Designing a minibinder against a DUF523 domain-containing protein

This site asks a binder to cover a helix bearing tryptophan, leucine and histidine side chains while accommodating the arginines and polar loop backbone around it. The target is a DUF523 domain-containing protein from Gammaproteobacteria. All structures and binding outcomes here are computed predictions, not measurements.

Target sequence: MKSKLLVSACLMGFQVRYNGSEKAQLAATLSRWQQAERLVIHCPELAAGLPTPRLPAEIVGGTGGDVLAGRARIVESDGRDVTGHYQLAAWLALHAAREAGCQAALLTDGSPTCGSQFVYDGSFRARRKAGAGVAAELLRAHGITVFSDGQIPQLLAWMAQREQDDDSV

Starting binder: GEEELYNTPNFKEAERKAKNGEQISNKEMLGFFKDMKEIIGKPDYELPDKKAFKKMFEEQIEGKSR

The predicted pose of the binder on its target:
Amino acid sequence: MKSKLLVSACLMGFQVRYNGSEKAQLAATLSRWQQAERLVIHCPELAAGLPTPRLPAEIVGGTGGDVLAGRARIVESDGRDVTGHYQLAAWLALHAAREAGCQAALLTDGSPTCGSQFVYDGSFRARRKAGAGVAAELLRAHGITVFSDGQIPQLLAWMAQREQDDDSV
Amino acid sequence: GEEELYNTPNFKEAERKAKNGEQISNKEMLGFFKDMKEIIGKPDYELPDKKAFKKMFEEQIEGKSR
Repeated sequence: MKSKLLVSACLMGFQVRYNGSEKAQLAATLSRWQQAERLVIHCPELAAGLPTPRLPAEIVGGTGGDVLAGRARIVESDGRDVTGHYQLAAWLALHAAREAGCQAALLTDGSPTCGSQFVYDGSFRARRKAGAGVAAELLRAHGITVFSDGQIPQLLAWMAQREQDDDSV
Repeated sequence: GEEELYNTPNFKEAERKAKNGEQISNKEMLGFFKDMKEIIGKPDYELPDKKAFKKMFEEQIEGKSR
């Protein structure tokens, strides 16, 4: 079975600056994987089903694991509690990954859903803390490796190794 | 288990709406969480007490300034 990658839809549309050779390598590799039907394109943030306009949201009282455990909440900048929408989004992302057989995911860092290296700390003052969002935590708890958009070299190495392993058998 | 959750009408409808960019109502959200509690039985998640968390949020952001 060929390895598959869940990719945030937002990241499929970004432009690669010509000075970024690793971004050019990623674009080429993603195109190759898409043509081989190895990508599952998913948008966890849109999957939250939130009404528009969608306001900035941060985790209050912890990180994504604490939200999944019922110890923390996700709150929009106007005070609206959106914890349930983001938890549903996490389960939808997990289902999409598991249904397709994805071994890894590439998600946008920093969001209360997708952040995998950092999240914002709930102050709404652009303060970061180490931790992960609810979707990243849920995916990891189910054995899916999560790469952020700040981990392109690691992602490229992972993809190259999977191509080598899958083709050499 | 979680495979049973994915096969509920509530999860399938939420999945359909999410793929189409449609909003999910509070009623539909509550239906999903009811199914999750019954099927998963997981003690790690409960709906939060909105009043308690709103007070905690206000104290974290505003209430300590005086």

Each trial mutates the best design so far and is compared with it. Mutations carry forward only where stated.

Q: In the model, does E to D at position 2 tighten or loosen the complex?

A: Neither; predicted binding is about the same. In the binder's first helix, the shorter acid keeps the salt bridge to target R98 but loses a hydrogen bond to target H142, which appears dispensable.

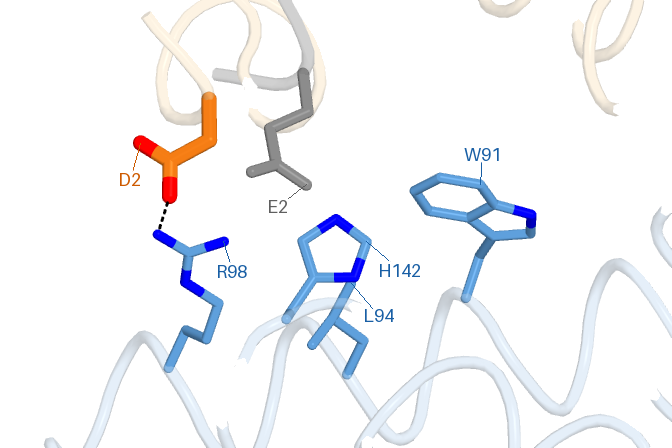
E to D at position 2, with the old side chain gray, the new one orange and target W91, L94, R98 and H142 blue. Here and below, any dashes link polar atoms that lie close in one sampled model; some don't hold up in repeat predictions, and the text doesn't count them.

Q: What is the verdict on E to T at position 15?

A: Detrimental, by prediction. E15, in the binder's second helix, rests against target L92, while the variant cannot be placed reliably. Short, branched threonine may lack the necessary reach.

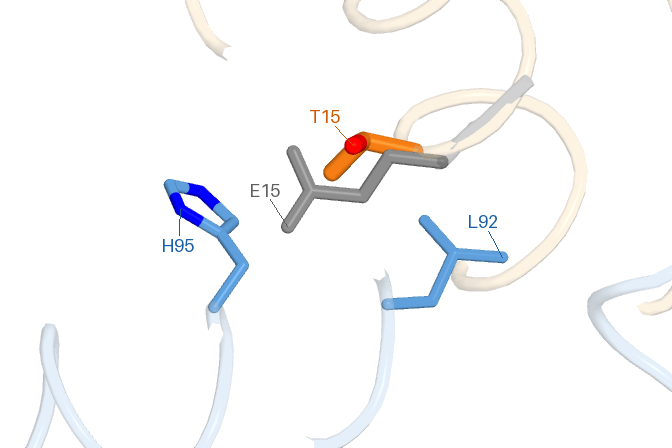
E to T at position 15, with target L92 and H95.

Q: Would F to R at position 32 disrupt binding?

A: Yes, predicted binding weakens. F32, in the binder's third helix, covers target L88 and W91. Arginine leaves the binding arrangement uncertain, plausibly because burying a charge on this nonpolar patch is costly.

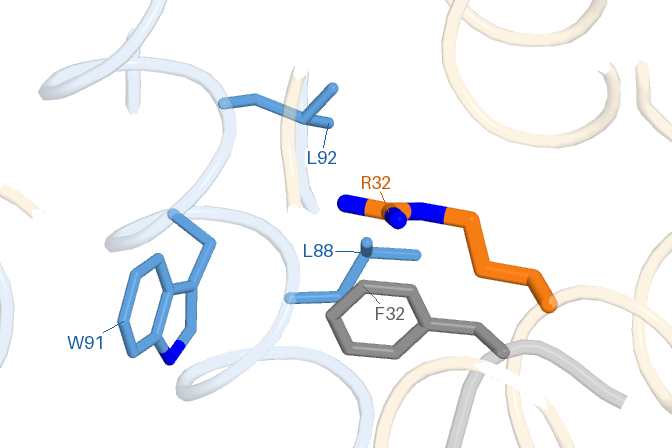
F to R at position 32, overlaid on the earlier pose, with target L88, W91 and L92.

Q: Is the variant with Y to F at position 6 going to bind worse?

A: No, far better in the model, and the mutation is kept. This first-helix ring retains target W91 and H95 and adds L94. Removing the hydroxyl probably lets it settle into nonpolar surroundings.

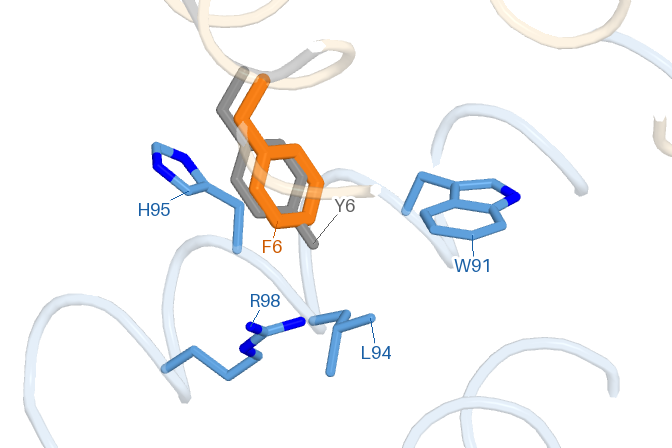
Y to F at position 6, with target W91, L94, H95 and R98.

Q: Does K to Y at position 64 tighten or loosen the modelled complex?

A: It tightens the complex and carries forward. In the binder's fourth helix, lysine only grazes target R127, whereas tyrosine lies against target G84, where the absence of a side chain may leave room for a ring. The binder also shifts, gaining contacts with target L68, A69 and Q87 while losing others, so the benefit may not be purely local.

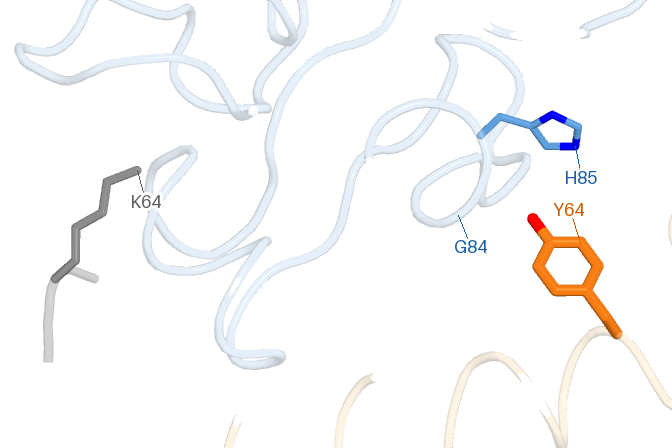
K to Y at position 64, with the old binder overlaid on the new pose beside target G84 and H85.

Q: What is the verdict on F to N at position 11?

A: Strongly detrimental, by prediction. The second-helix ring spans target W91, L92 and H95, and with asparagine no dependable pose emerges. A small polar amide probably cannot replace that broad surface.

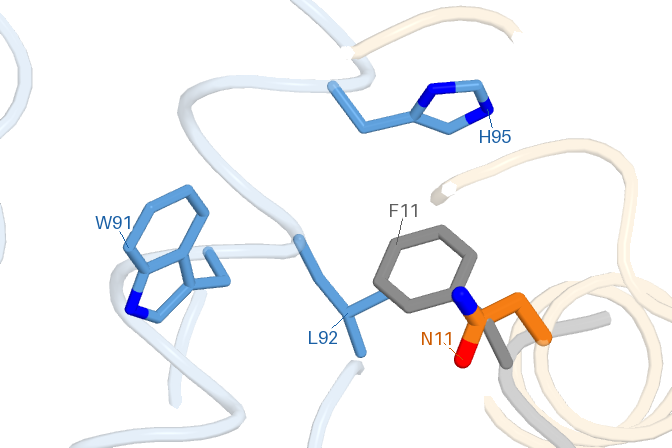
F to N at position 11, with target W91, L92 and H95.

Q: Would M to Y at position 36 disrupt binding?

A: Yes, binding is expected to weaken. Both third-helix side chains touch target W91, so that contact does not explain the loss. Flexible methionine may fit the tryptophan better than a rigid ring does.

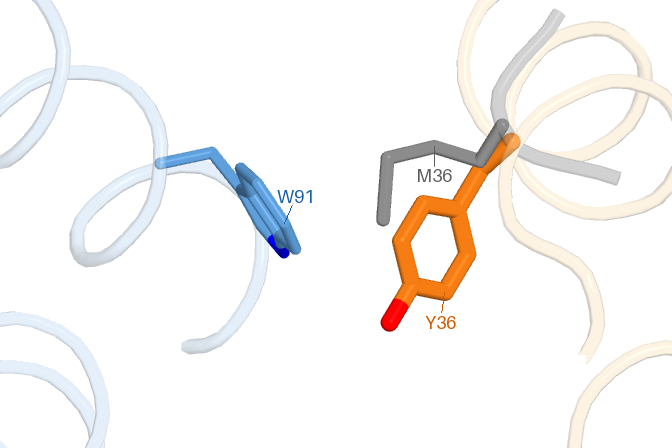
M to Y at position 36, with target W91.

Q: Is the variant with I to L at position 40 going to bind worse?

A: Yes, worse in the model. This third-helix position still meets target W91, but the binder moves and its fourth helix loses contacts with target L68, A69 and Q87. Side-chain branching may influence how the binder sits.

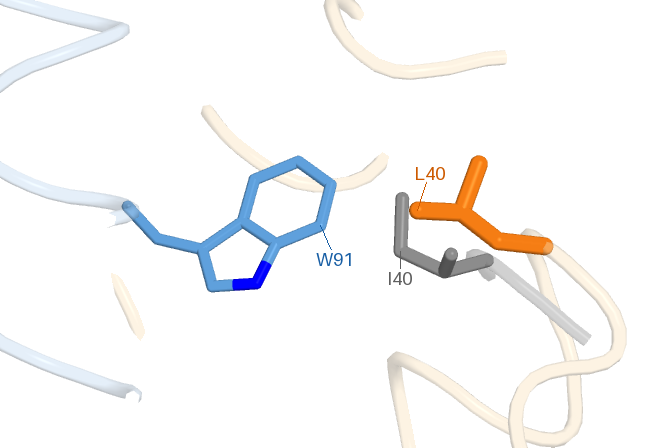
I to L at position 40, with target W91.

Q: Does M to N at position 29 tighten or loosen the computed complex?

A: It loosens it greatly. From the third helix, methionine lies across target G84, H85 and L88, which asparagine hardly reaches. The pose changes and binder I24 loses its backbone hydrogen bond to target G49, suggesting that the long nonpolar side chain also steadies the neighboring binder loop.

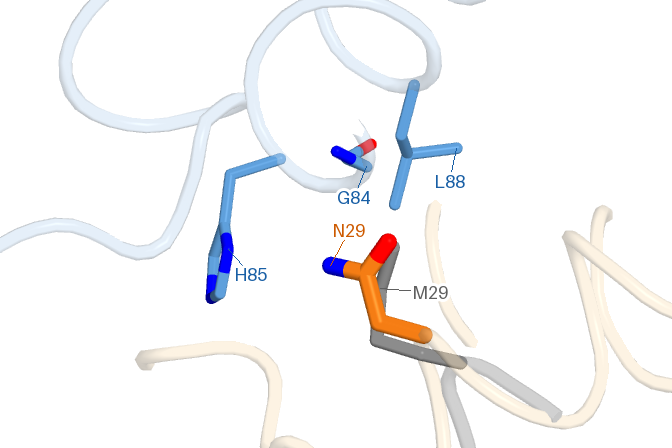
M to N at position 29, with target G84, H85 and L88.

Q: What is the verdict on F to M at position 57?

A: Beneficial, by prediction, and it joins the best design so far. Neither fourth-helix residue touches the target consistently, so the effect is probably indirect. Binder E2 gains packing against target W91 and H142, and binder I24 against target L88, while some fourth-helix contacts disappear.

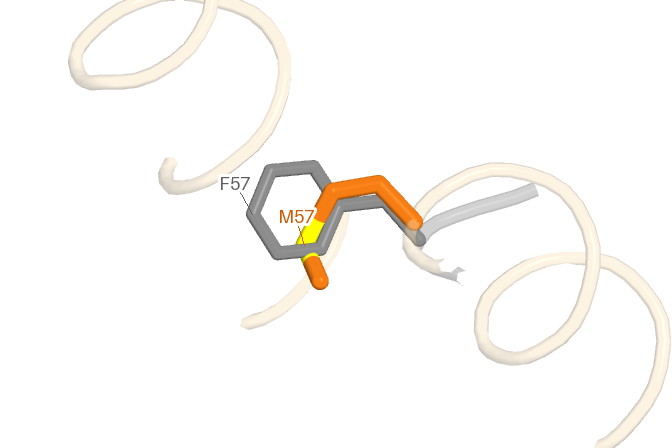
F to M at position 57, with no target residue near enough to draw.

Q: Would E to W at position 2, together with M to E at position 56, disrupt binding?

A: Yes, predicted binding weakens. Binder W2 keeps target W91 and H142 but gives up the salt bridge to R98. In the fourth helix, binder E56 keeps target G70 and adds a hydrogen bond to Q87. The lost charge pair may outweigh that bond, but neither mutation is tested alone.

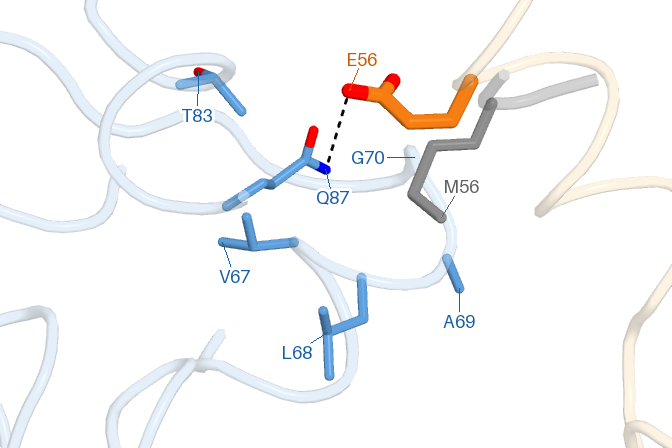
M to E at position 56, with target residues including G70, T83 and Q87.

Q: Is the variant with Q to E at position 23 and F to L at position 33 going to bind worse?

A: No, better in the model, and both are kept. Binder loop position 23 stays against target P51. In the third helix, leucine keeps target G84 but releases Q87, which binder M36 now contacts, and binder F11 gains target L88. Repacking may explain the gain, though neither mutation can be credited separately.

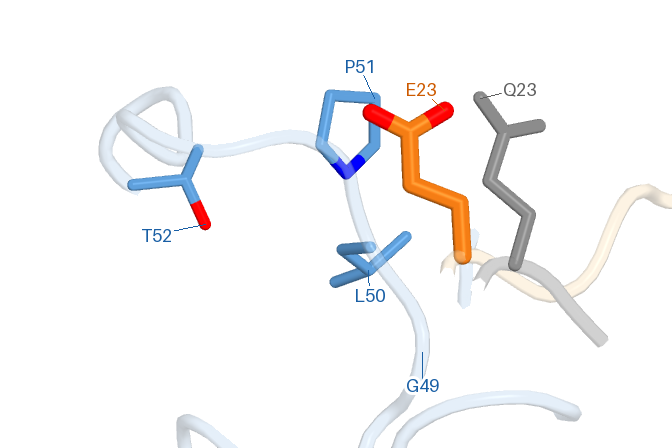
Q to E at position 23, with target G49, L50, P51 and T52.

Q: Does F to Y at position 11 tighten or loosen the complex?

A: Neither; modelled binding hardly changes. The ring keeps target L88, L92 and H95, trading contact with W91 for a hydrogen bond to H95. Set beside the asparagine result, this suggests that ring bulk matters and a polar tip is tolerated.

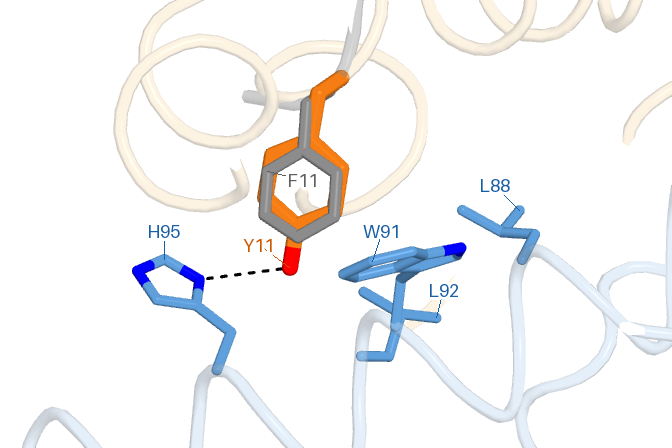
F to Y at position 11, with target L88, W91, L92 and H95.

Q: What is the verdict on E to L at position 3?

A: Neutral, by prediction. A first-helix salt bridge to target R98 becomes a glancing contact. Binder E2 also pairs with that arginine, perhaps making a second acid redundant.

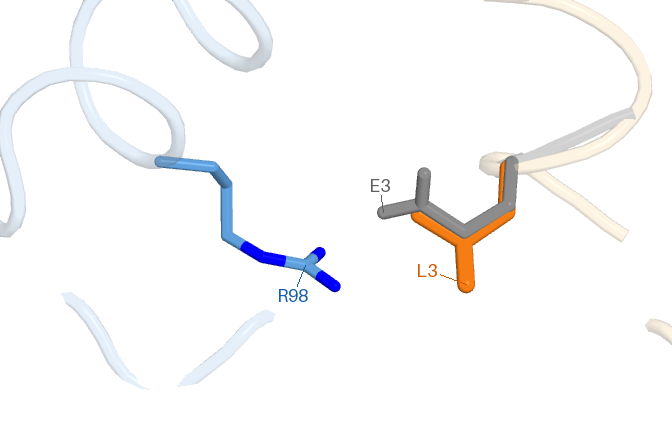
E to L at position 3, with target R98.

Q: Would Q to S at position 60 disrupt binding?

A: Yes, severely in the model. Fourth-helix glutamine rests on target T83, whereas serine merely brushes target Q87. Binder Y45 also loses its packing against target W91 and H142, so glutamine's length may help support the wider interface.

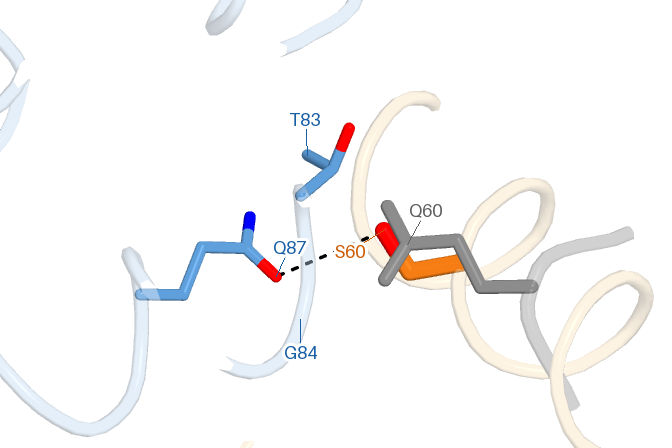
Q to S at position 60, with target T83, G84 and Q87.

Q: Is the variant with E to F at position 15 going to bind worse?

A: No, it is predicted to bind about equally. Phenylalanine gives up a hydrogen bond to target H95 but covers L92, H95 and A96. Given the threonine result, reaching target L92 may matter more than charge.

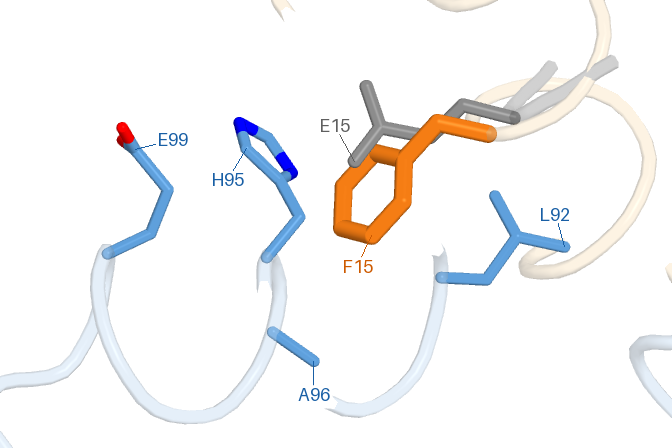
E to F at position 15, with target L92, H95, A96 and E99.

Q: Does D to M at position 49 tighten or loosen the modelled complex?

A: It loosens it greatly. In this binder loop, aspartate skims target A69 and methionine skims A69 and R71, which explains little. Farther away, binder E2 loses its salt bridge to target R98, and binder I24 and Y45 lose hydrogen bonds to target H85 and H142, respectively. Aspartate may help shape the loop.

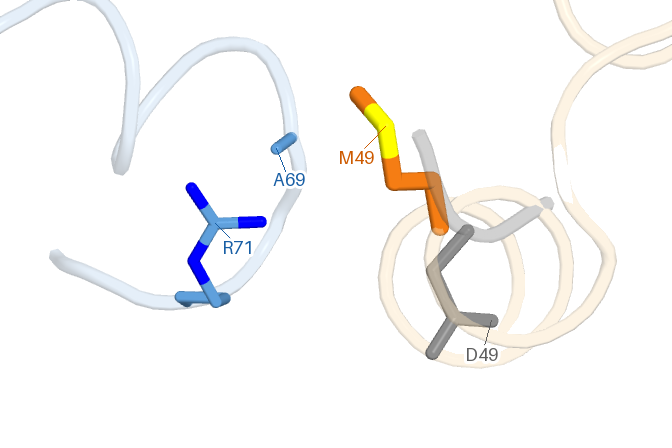
D to M at position 49, with target A69 and R71.

Q: What is the verdict on Y to F at position 45?

A: Detrimental, by prediction. This binder loop tyrosine lies against target W91 and H142 and hydrogen-bonds to H142, while phenylalanine makes no lasting contact. In contrast to position 6, the hydroxyl here seems to hold the ring in place.

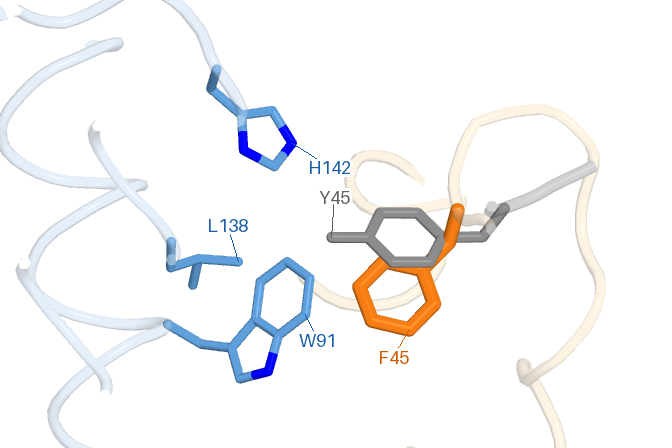
Y to F at position 45, with target W91, L138 and H142.

Q: Would M to L at position 56 disrupt binding?

A: No, predicted binding looks undisturbed. Leucine keeps target G70 and exchanges R73 for R71, suggesting that this edge of the site accepts either nonpolar shape.

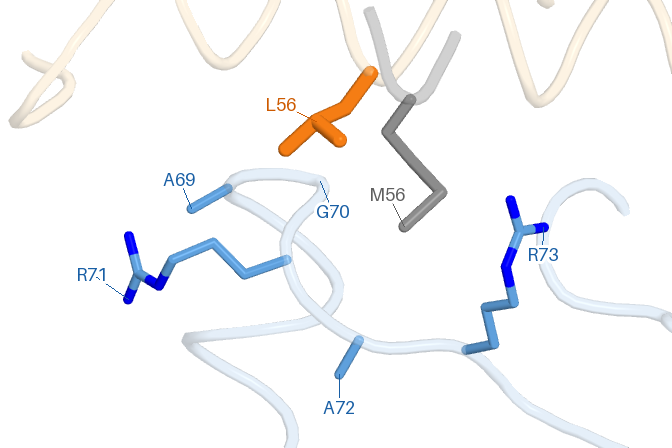
M to L at position 56, with target residues including G70, R71 and R73.

The best design overall is predicted to bind far better than the start. It carries Y to F at position 6, Q to E at position 23, F to L at position 33, F to M at position 57 and K to Y at position 64.

Final binder: GEEELFNTPNFKEAERKAKNGEEISNKEMLGFLKDMKEIIGKPDYELPDKKAFKKMMEEQIEGYSR

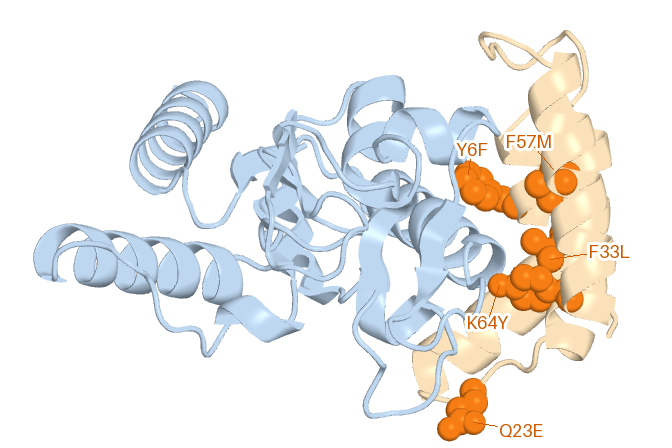
The final complex, with the target pale blue, the binder pale orange and side chains that differ from the start as orange spheres.

The predictions favor a close-fitting nonpolar cover over target L88, W91, L92, L94 and H95. On the binder, that means phenylalanine at 6 and 32, an aromatic ring at 11, methionine at 29 and 36, and isoleucine at 40. Around this core, they favor an acid at 2 facing target R98, enough reach at 15 to meet target L92, and glutamine at 60 against target T83. Tyrosine suits binder positions 45 and 64, where it both packs and hydrogen-bonds, with target H142 in the first case and G84 and H85 in the second. Binder D49 and M57 are preferred despite little direct contact, and E23 and L33 are supported only as a pair.

The predictions disfavor a positive charge at binder position 32, short polar replacements at 11, 15, 29 and 60, and a bulky ring at 36. They also caution against treating a loop residue as free to change just because it scarcely meets the target.